The target is a PARP catalytic domain-containing protein from the Acinetobacter calcoaceticus/baumannii complex.

Target sequence: MYTQNDIQAYFEHLQNIDNSELNHPLYQNSNIFFHGTSLENYKKILKSGFKKEHSQFQACYFNKSIRISQKYAISKSETSPVLIAVNLDFIFSNEEYKEKYQLKDTDLKIHSDIPADKIIHVIYL

Starting minibinder: GPDYAEVFESFPPDVQRAVAETTRKYWKLALDDGVGEAERRRIRRGRNAALNRIQQAYLESRRR

Predicted complex (target, then binder):
Amino acid sequence: MYTQNDIQAYFEHLQNIDNSELNHPLYQNSNIFFHGTSLENYKKILKSGFKKEHSQFQACYFNKSIRISQKYAISKSETSPVLIAVNLDFIFSNEEYKEKYQLKDTDLKIHSDIPADKIIHVIYL
Amino acid sequence: GPDYAEVFESFPPDVQRAVAETTRKYWKLALDDGVGEAERRRIRRGRNAALNRIQQAYLESRRR
């Protein structure tokens, strides 16, 4: 059961996440990226992680820009869009993945599955 | 801090819907190609005011 303080923290968090003001220290100087999708897909991702085989190009897609990821989420679902924040430090710090990703501008394509335990939080749009 | 996904999913369905509709409405407005930073700030303030009203209504409903 969540307390009044937990609920207040949730609403404060929502008010602090904004593509026009995303200079929050949590997201700066980090390898946190965003994935925009539907709530239905998020539930599958939460269960089994991000699976490259579920995409047309055998890759998992993320974006450093919260605004671009929000557009993807809305295009995937008009009723229940979500934005998933993911910590991808393990991709950039591990030689195993050196040749398995492409970063172009803010677009990140990773030719590997991403475990669900890399999800930091979700924003319900 | 709390798991925000779990906190959201603990809300009654009508509260979940109000939050989702509020955020989606304002994001659609803020993402319009013709919107500048001053207008985007105004749209964000409107979203936050609506979110504050939802929060207050929900917290009051829990006290009863």

All structures and outcomes described here are computed predictions, not experimental measurements.

## Round 1: position 27

What does Trp27Asn do in the binder's second helix, where the tryptophan packs against the target's Ile17, Asp18, Asn19, Gln70 and Leu125?

The mutation is predicted to be neutral, and the starting design remains the current lead. Asn27 only grazes the target's Leu125, but binder Asp33 gains a salt bridge to target Lys71, which may offset the lost packing.

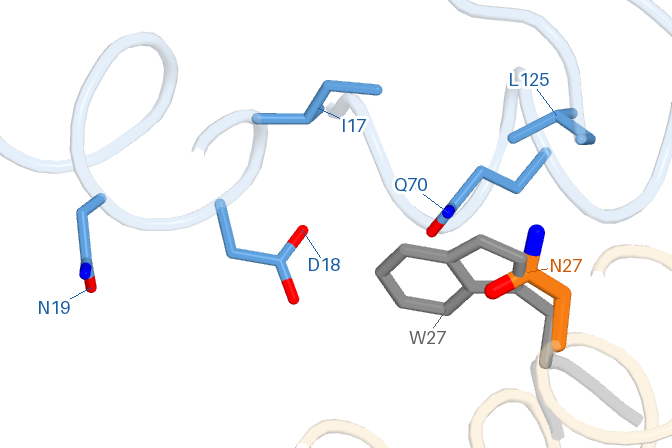
Trp27Asn by target Ile17, Asp18, Asn19, Gln70 and Leu125, with the old side chain gray, the new one orange and target residues blue. These views use one predicted model apiece and draw its polar contacts as dashes; some don't hold up in repeat predictions, and the text doesn't count them.

## Round 2: position 5

Near the start of the binder's first helix, Ala5 rests on the target's Tyr124. How does Ala5Pro fare?

Predicted binding is much stronger, and this becomes the current lead. Pro5 touches the target's Leu39 as well as Tyr124. Proline fits well in a helix's first turn, so it probably steadies the backbone while offering a nonpolar ring to both residues.

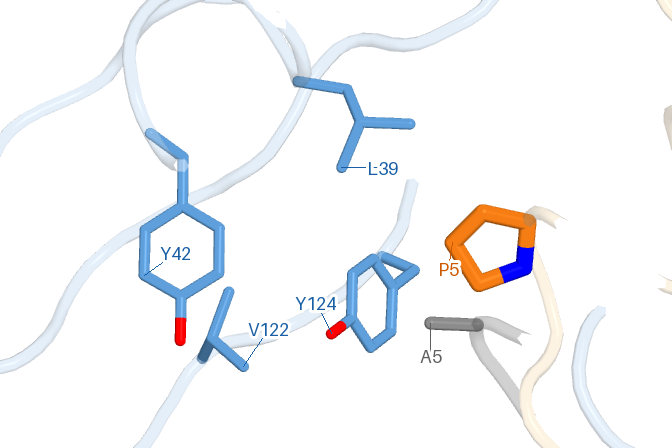
Ala5Pro with target Leu39, Tyr42, Val122 and Tyr124.

## Round 3: positions 6 and 24

What follows from Glu6Asp with Arg24Asn? Binder Glu6 brushes the target's Tyr2, while Arg24, in the second helix, hydrogen-bonds to the target's Ile74 backbone and lies against Glu78.

The pair is predicted to destabilize the complex severely, leaving no reliable binding arrangement. Asparagine may be too short to replace the arginine, though neither mutation is tested alone.

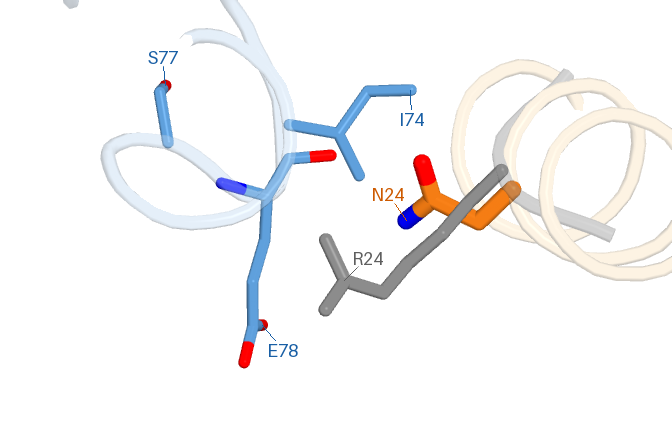
Arg24Asn overlaid on the earlier pose, with target Ile74, Ser77 and Glu78.

## Round 4: position 9

Glu9, in the binder's first helix, makes only glancing contact with the target's Leu39. What is the effect of Glu9Ala?

It is expected to hurt badly, and the binder can no longer be placed with confidence. So faint a contact does not explain the loss.

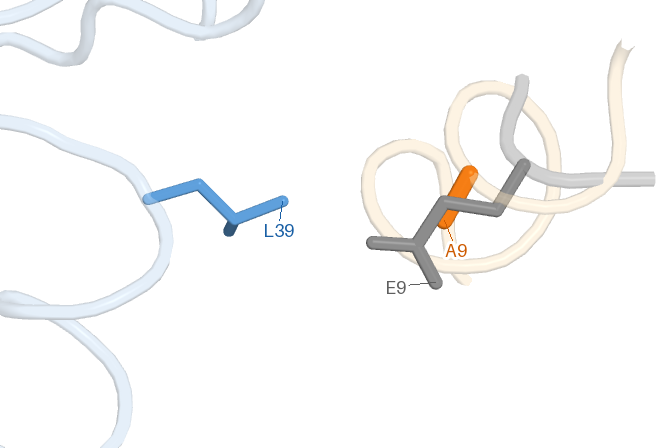
Glu9Ala beside target Leu39.

## Round 5: positions 31 and 55

Binder Leu31 packs against the target's Arg67, Gln70 and Lys71, with a backbone hydrogen bond to Arg67. Gln55, in the third helix, meets the target's Gln8 and Phe11. How do Leu31Phe and Gln55Met perform together?

The modelled interaction gets much weaker. Met55 keeps both partners, but Phe31 retains only packing on Arg67, and binder Asp33 loses its salt bridge to target Lys71. The rigid ring may fit poorly, although methionine could share the blame.

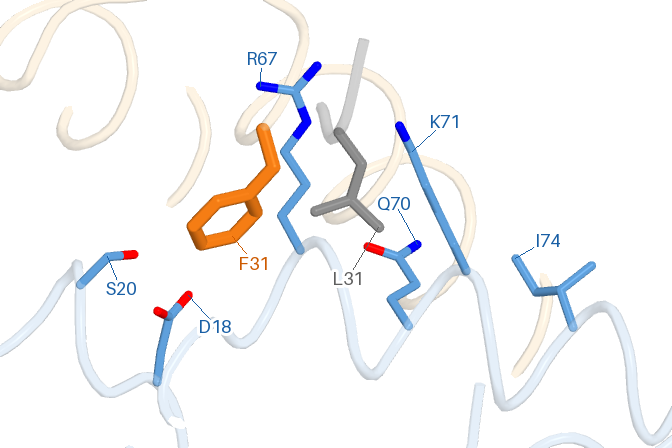
Leu31Phe among target Asp18, Ser20, Arg67, Gln70, Lys71 and Ile74.

## Round 6: positions 6 and 24

What if Glu6Asp accompanies Arg24His, replacing the binder residues that skim the target's Tyr2 and engage its Ile74 and Glu78?

This combination is predicted to be deleterious. Asp6 packs on Tyr2 and His24 on Ile74 and Glu78, but the hydrogen bond to Ile74 disappears. Arginine's reach and positive charge plausibly suit backbone oxygens beside a glutamate better.

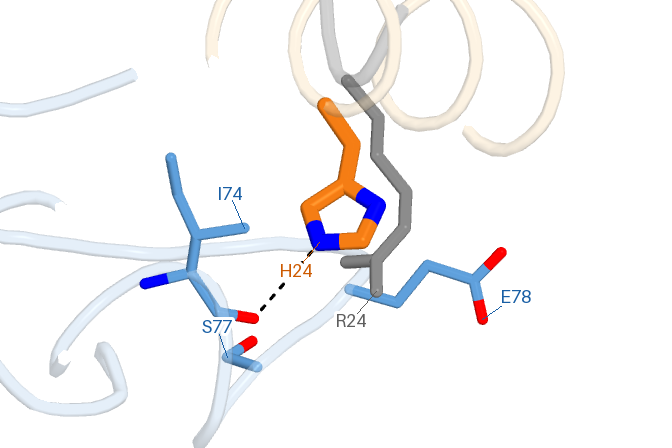
Arg24His with target Ile74, Ser77 and Glu78.

## Round 7: positions 32, 48 and 55

The binder's loop residue Asp32 barely reaches target Arg67, Asn48 leans on target Gln15, and Gln55 contacts target Gln8 and Phe11. What comes of Asp32Asn, Asn48Arg and Gln55Met?

Predicted binding is far weaker. The binder shifts, Asn32 has no lasting contact, and Arg24 loses its bond to target Ile74. Arg48 adds a hydrogen bond to Gln15's backbone, and Met55 keeps its neighbors. Gln55Met is shared with round 5, making it a suspect without isolating it.

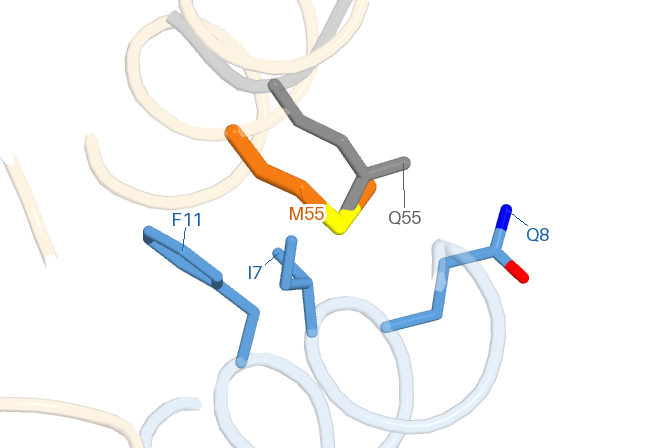
Gln55Met against target Ile7, Gln8 and Phe11.

## Round 8: positions 24 and 33

How does the complex respond to Arg24Asp and Asp33Glu? Binder Arg24 engages the target's Ile74 and Glu78, and the loop residue Asp33 forms salt bridges with its Arg67 and Lys71.

The pair is predicted to destabilize it greatly. The binder moves, Asp24 just touches the target's Ile123, and Glu33 finds no steady partner. A negative charge near Glu78 is probably unwelcome, and the longer glutamate may also misplace the loop's charge.

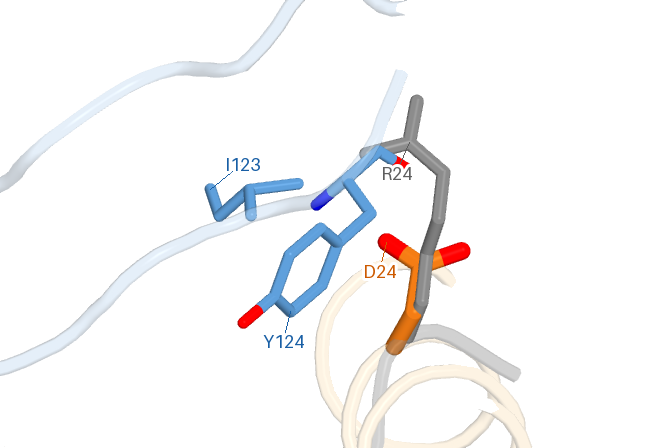
Arg24Asp with target Ile123 and Tyr124, the old binder overlaid on the new pose.

## Round 9: positions 27 and 52

Binder Trp27 now lies against the target's Ile17, Leu22, Gln70, Ile74 and Leu125, and Asn52, in the third helix, hydrogen-bonds to its Gln15. What do Trp27Arg and Asn52Thr bring?

They are predicted to be beneficial, and both enter the current lead. Arg27 forms a salt bridge with Asp18 and a hydrogen bond with Gln70 on the target, while still packing on Leu125. Thr52 preserves the Gln15 bond. Arginine's long stem and charged tip seem suited to this mixed surface, but the credit cannot be divided.

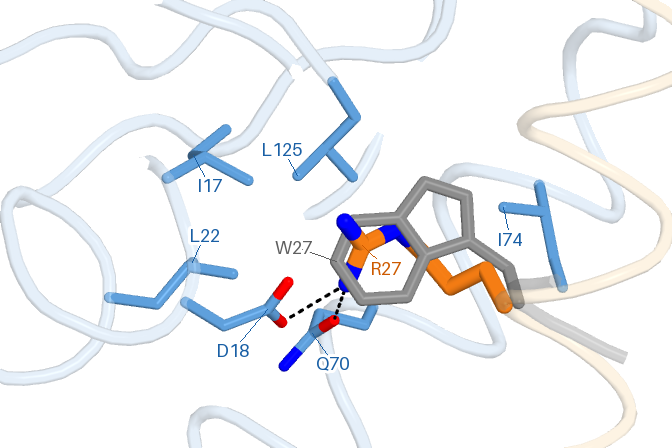
Trp27Arg among target Ile17, Asp18, Leu22, Gln70, Ile74 and Leu125.

## Round 10: positions 4, 32 and 44

What results from Tyr4Pro, Asp32Glu and Arg44Ala? Binder Tyr4 packs on the target's Tyr10, His13 and Tyr124, Asp32 bonds through its backbone to target Arg67, and Arg44 forms a salt bridge with target Asp18.

The modelled interaction gets stronger, so the current lead takes all three. Pro4 and Glu32 keep their predecessors' contacts, while Ala44 gives up the salt bridge. Binder Pro2 and Val7 gain packing, perhaps because another proline settles the start of the first helix. No single mutation is shown to be responsible.

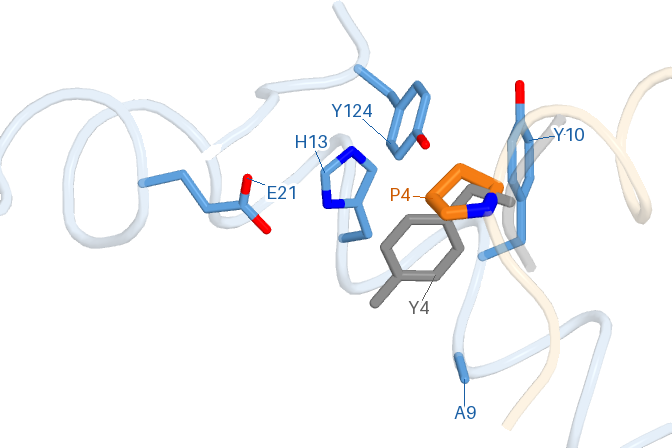
Tyr4Pro with target Ala9, Tyr10, His13, Glu21 and Tyr124.

## Round 11: positions 8, 11 and 52

Binder Phe8 touches the target's Tyr10 and Thr79, binder Phe11 sits against the target's Ile7, Tyr10 and Phe11, and Thr52 bonds to target Gln15. Where do Phe8Tyr, Phe11Ser and Thr52Asp lead?

Together they are expected to hurt greatly, and no dependable pose emerges. Swapping a ring for serine on a hydrophobic patch is a likely cause, though the other mutations may contribute.

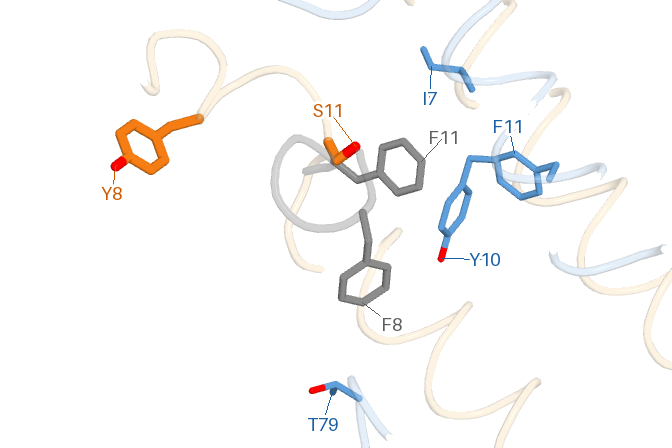
Phe8Tyr and Phe11Ser overlaid on the earlier pose, with target Ile7, Tyr10, Phe11 and Thr79.

## Round 12: position 5

With binder Pro5 resting on the target's Leu39 and Tyr124, what does Pro5Ala do?

Predicted binding is weaker. Ala5 reaches both residues, but binder Pro4, Val7 and Phe8 each lose a contact. This suggests that proline helps by positioning the helix, beyond its own packing.

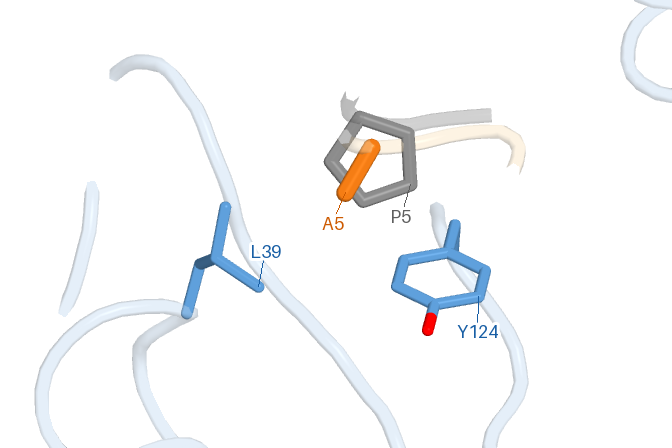
Pro5Ala beside target Leu39 and Tyr124.

## Round 13: positions 2, 31 and 47

How do Pro2Asn, Leu31Met and Arg47Leu fare? Binder Pro2 contacts the target's Tyr2 and Asp6, and Leu31 its Arg67, Gln70 and Lys71. Arg47 hydrogen-bonds to the target's Gln15 backbone and pairs with its Asp18.

The set is predicted to be strongly deleterious, with the binder's placement left uncertain. Leucine cannot make either of Arg47's polar interactions, which offers one possible reason among three simultaneous changes.

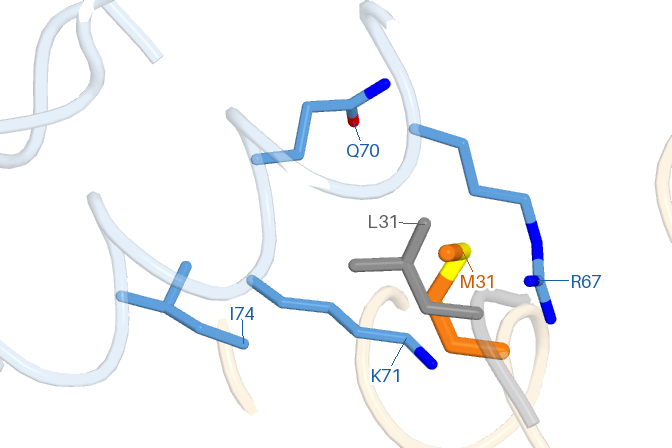
Leu31Met overlaid on the earlier pose, with target Arg67, Gln70, Lys71 and Ile74.

## Round 14: position 31

Binder Leu31 nestles against the target's Arg67, Gln70 and Lys71. What happens with Leu31Asp alone?

It is predicted to destabilize the complex sharply, and no credible pose remains. Despite the positive charges nearby, this spot probably needs a suitably shaped nonpolar group against the carbon stems of those side chains.

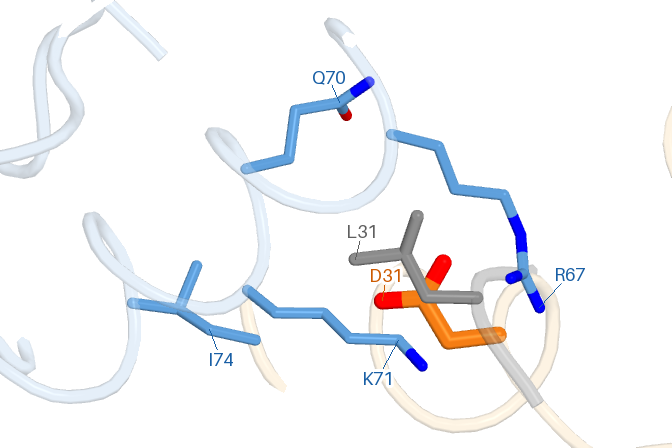
Leu31Asp overlaid on the earlier pose, with target Arg67, Gln70, Lys71 and Ile74.

## Round 15: positions 27, 31 and 44

Binder Arg27 bonds to target Gln70 and packs on Ile74 and Leu125. Leu31 meets target Arg67, Gln70 and Lys71, and Ala44 scarcely touches target Asp18. What is the effect of Arg27Ser, Leu31Trp and Ala44Arg?

The modelled interaction gets far weaker, with no trustworthy placement. Earlier designs tolerate a small residue at 27 and arginine at 44, so suspicion falls on the bulky Trp31, without proof.

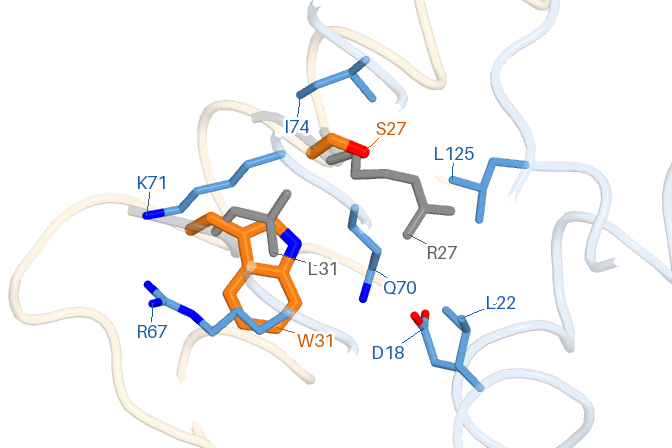
Leu31Trp and Arg27Ser overlaid on the earlier pose, with target Asp18, Leu22, Arg67, Gln70, Lys71, Ile74 and Leu125.

## Round 16: position 20

What does Ala20Ile do in the binder's second helix, where alanine lies against the target's Thr79?

It is expected to hurt. Ile20 still touches Thr79, but binder Phe8 no longer does, and Asp33 loses its salt bridge to target Arg67. The larger, branched side chain may nudge the binder out of place.

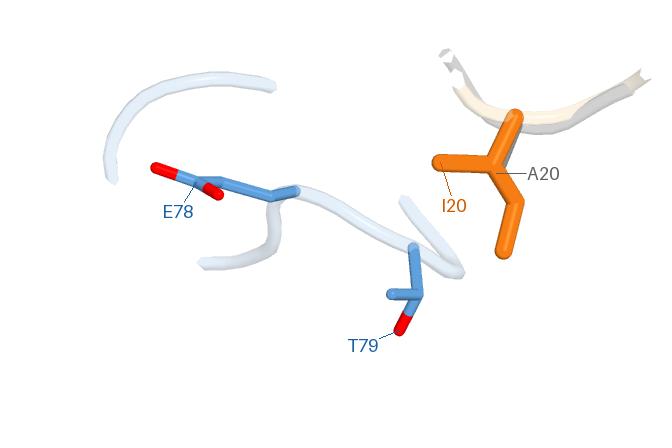
Ala20Ile next to target Glu78 and Thr79.

## What the predictions favor

The best design comes from round 10 and carries Tyr4Pro, Ala5Pro, Trp27Arg, Asp32Glu, Arg44Ala and Asn52Thr. Its interface is confidently modelled, and its predicted binding is much stronger than the starting design's.

Final minibinder: GPDPPEVFESFPPDVQRAVAETTRKYRKLALEDGVGEAERRRIARGRNAALTRIQQAYLESRRR

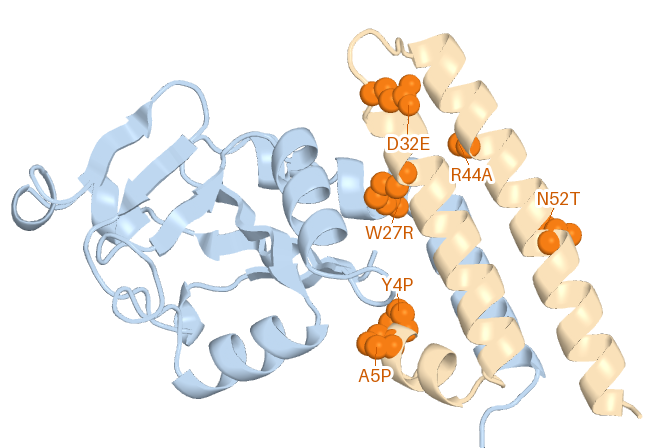
The whole final complex, with the target pale blue, the binder pale orange and side chains that differ from the start as orange spheres.

The predictions favor nonpolar cover for the target's Ile7, Tyr10, Phe11 and Leu14, supplied by binder Val7, Phe8, Phe11, Val19, Leu51, Ile54 and Tyr58. Binder Pro5, against target Leu39 and Tyr124, is the best-supported single gain.

Around that core they favor well-placed polar groups, though this evidence comes from combined mutations. On the binder, these are Arg24 for the target's Ile74 and Ser77 backbone, Arg27 for Gln70, Arg47 for Gln15 and Asp18, Thr52 for Gln15, and Asp33 for Arg67 and Lys71. Binder position 31 does best as leucine and position 20 as alanine.

The mutations to avoid on their own showing are Leu31Asp, Glu9Ala, Ala20Ile and Pro5Ala. Aromatic rings at 31, replacements for Arg24 or Arg47, serine at 11 and methionine at 55 also warrant caution, since each appears only in combinations with weaker predicted binding.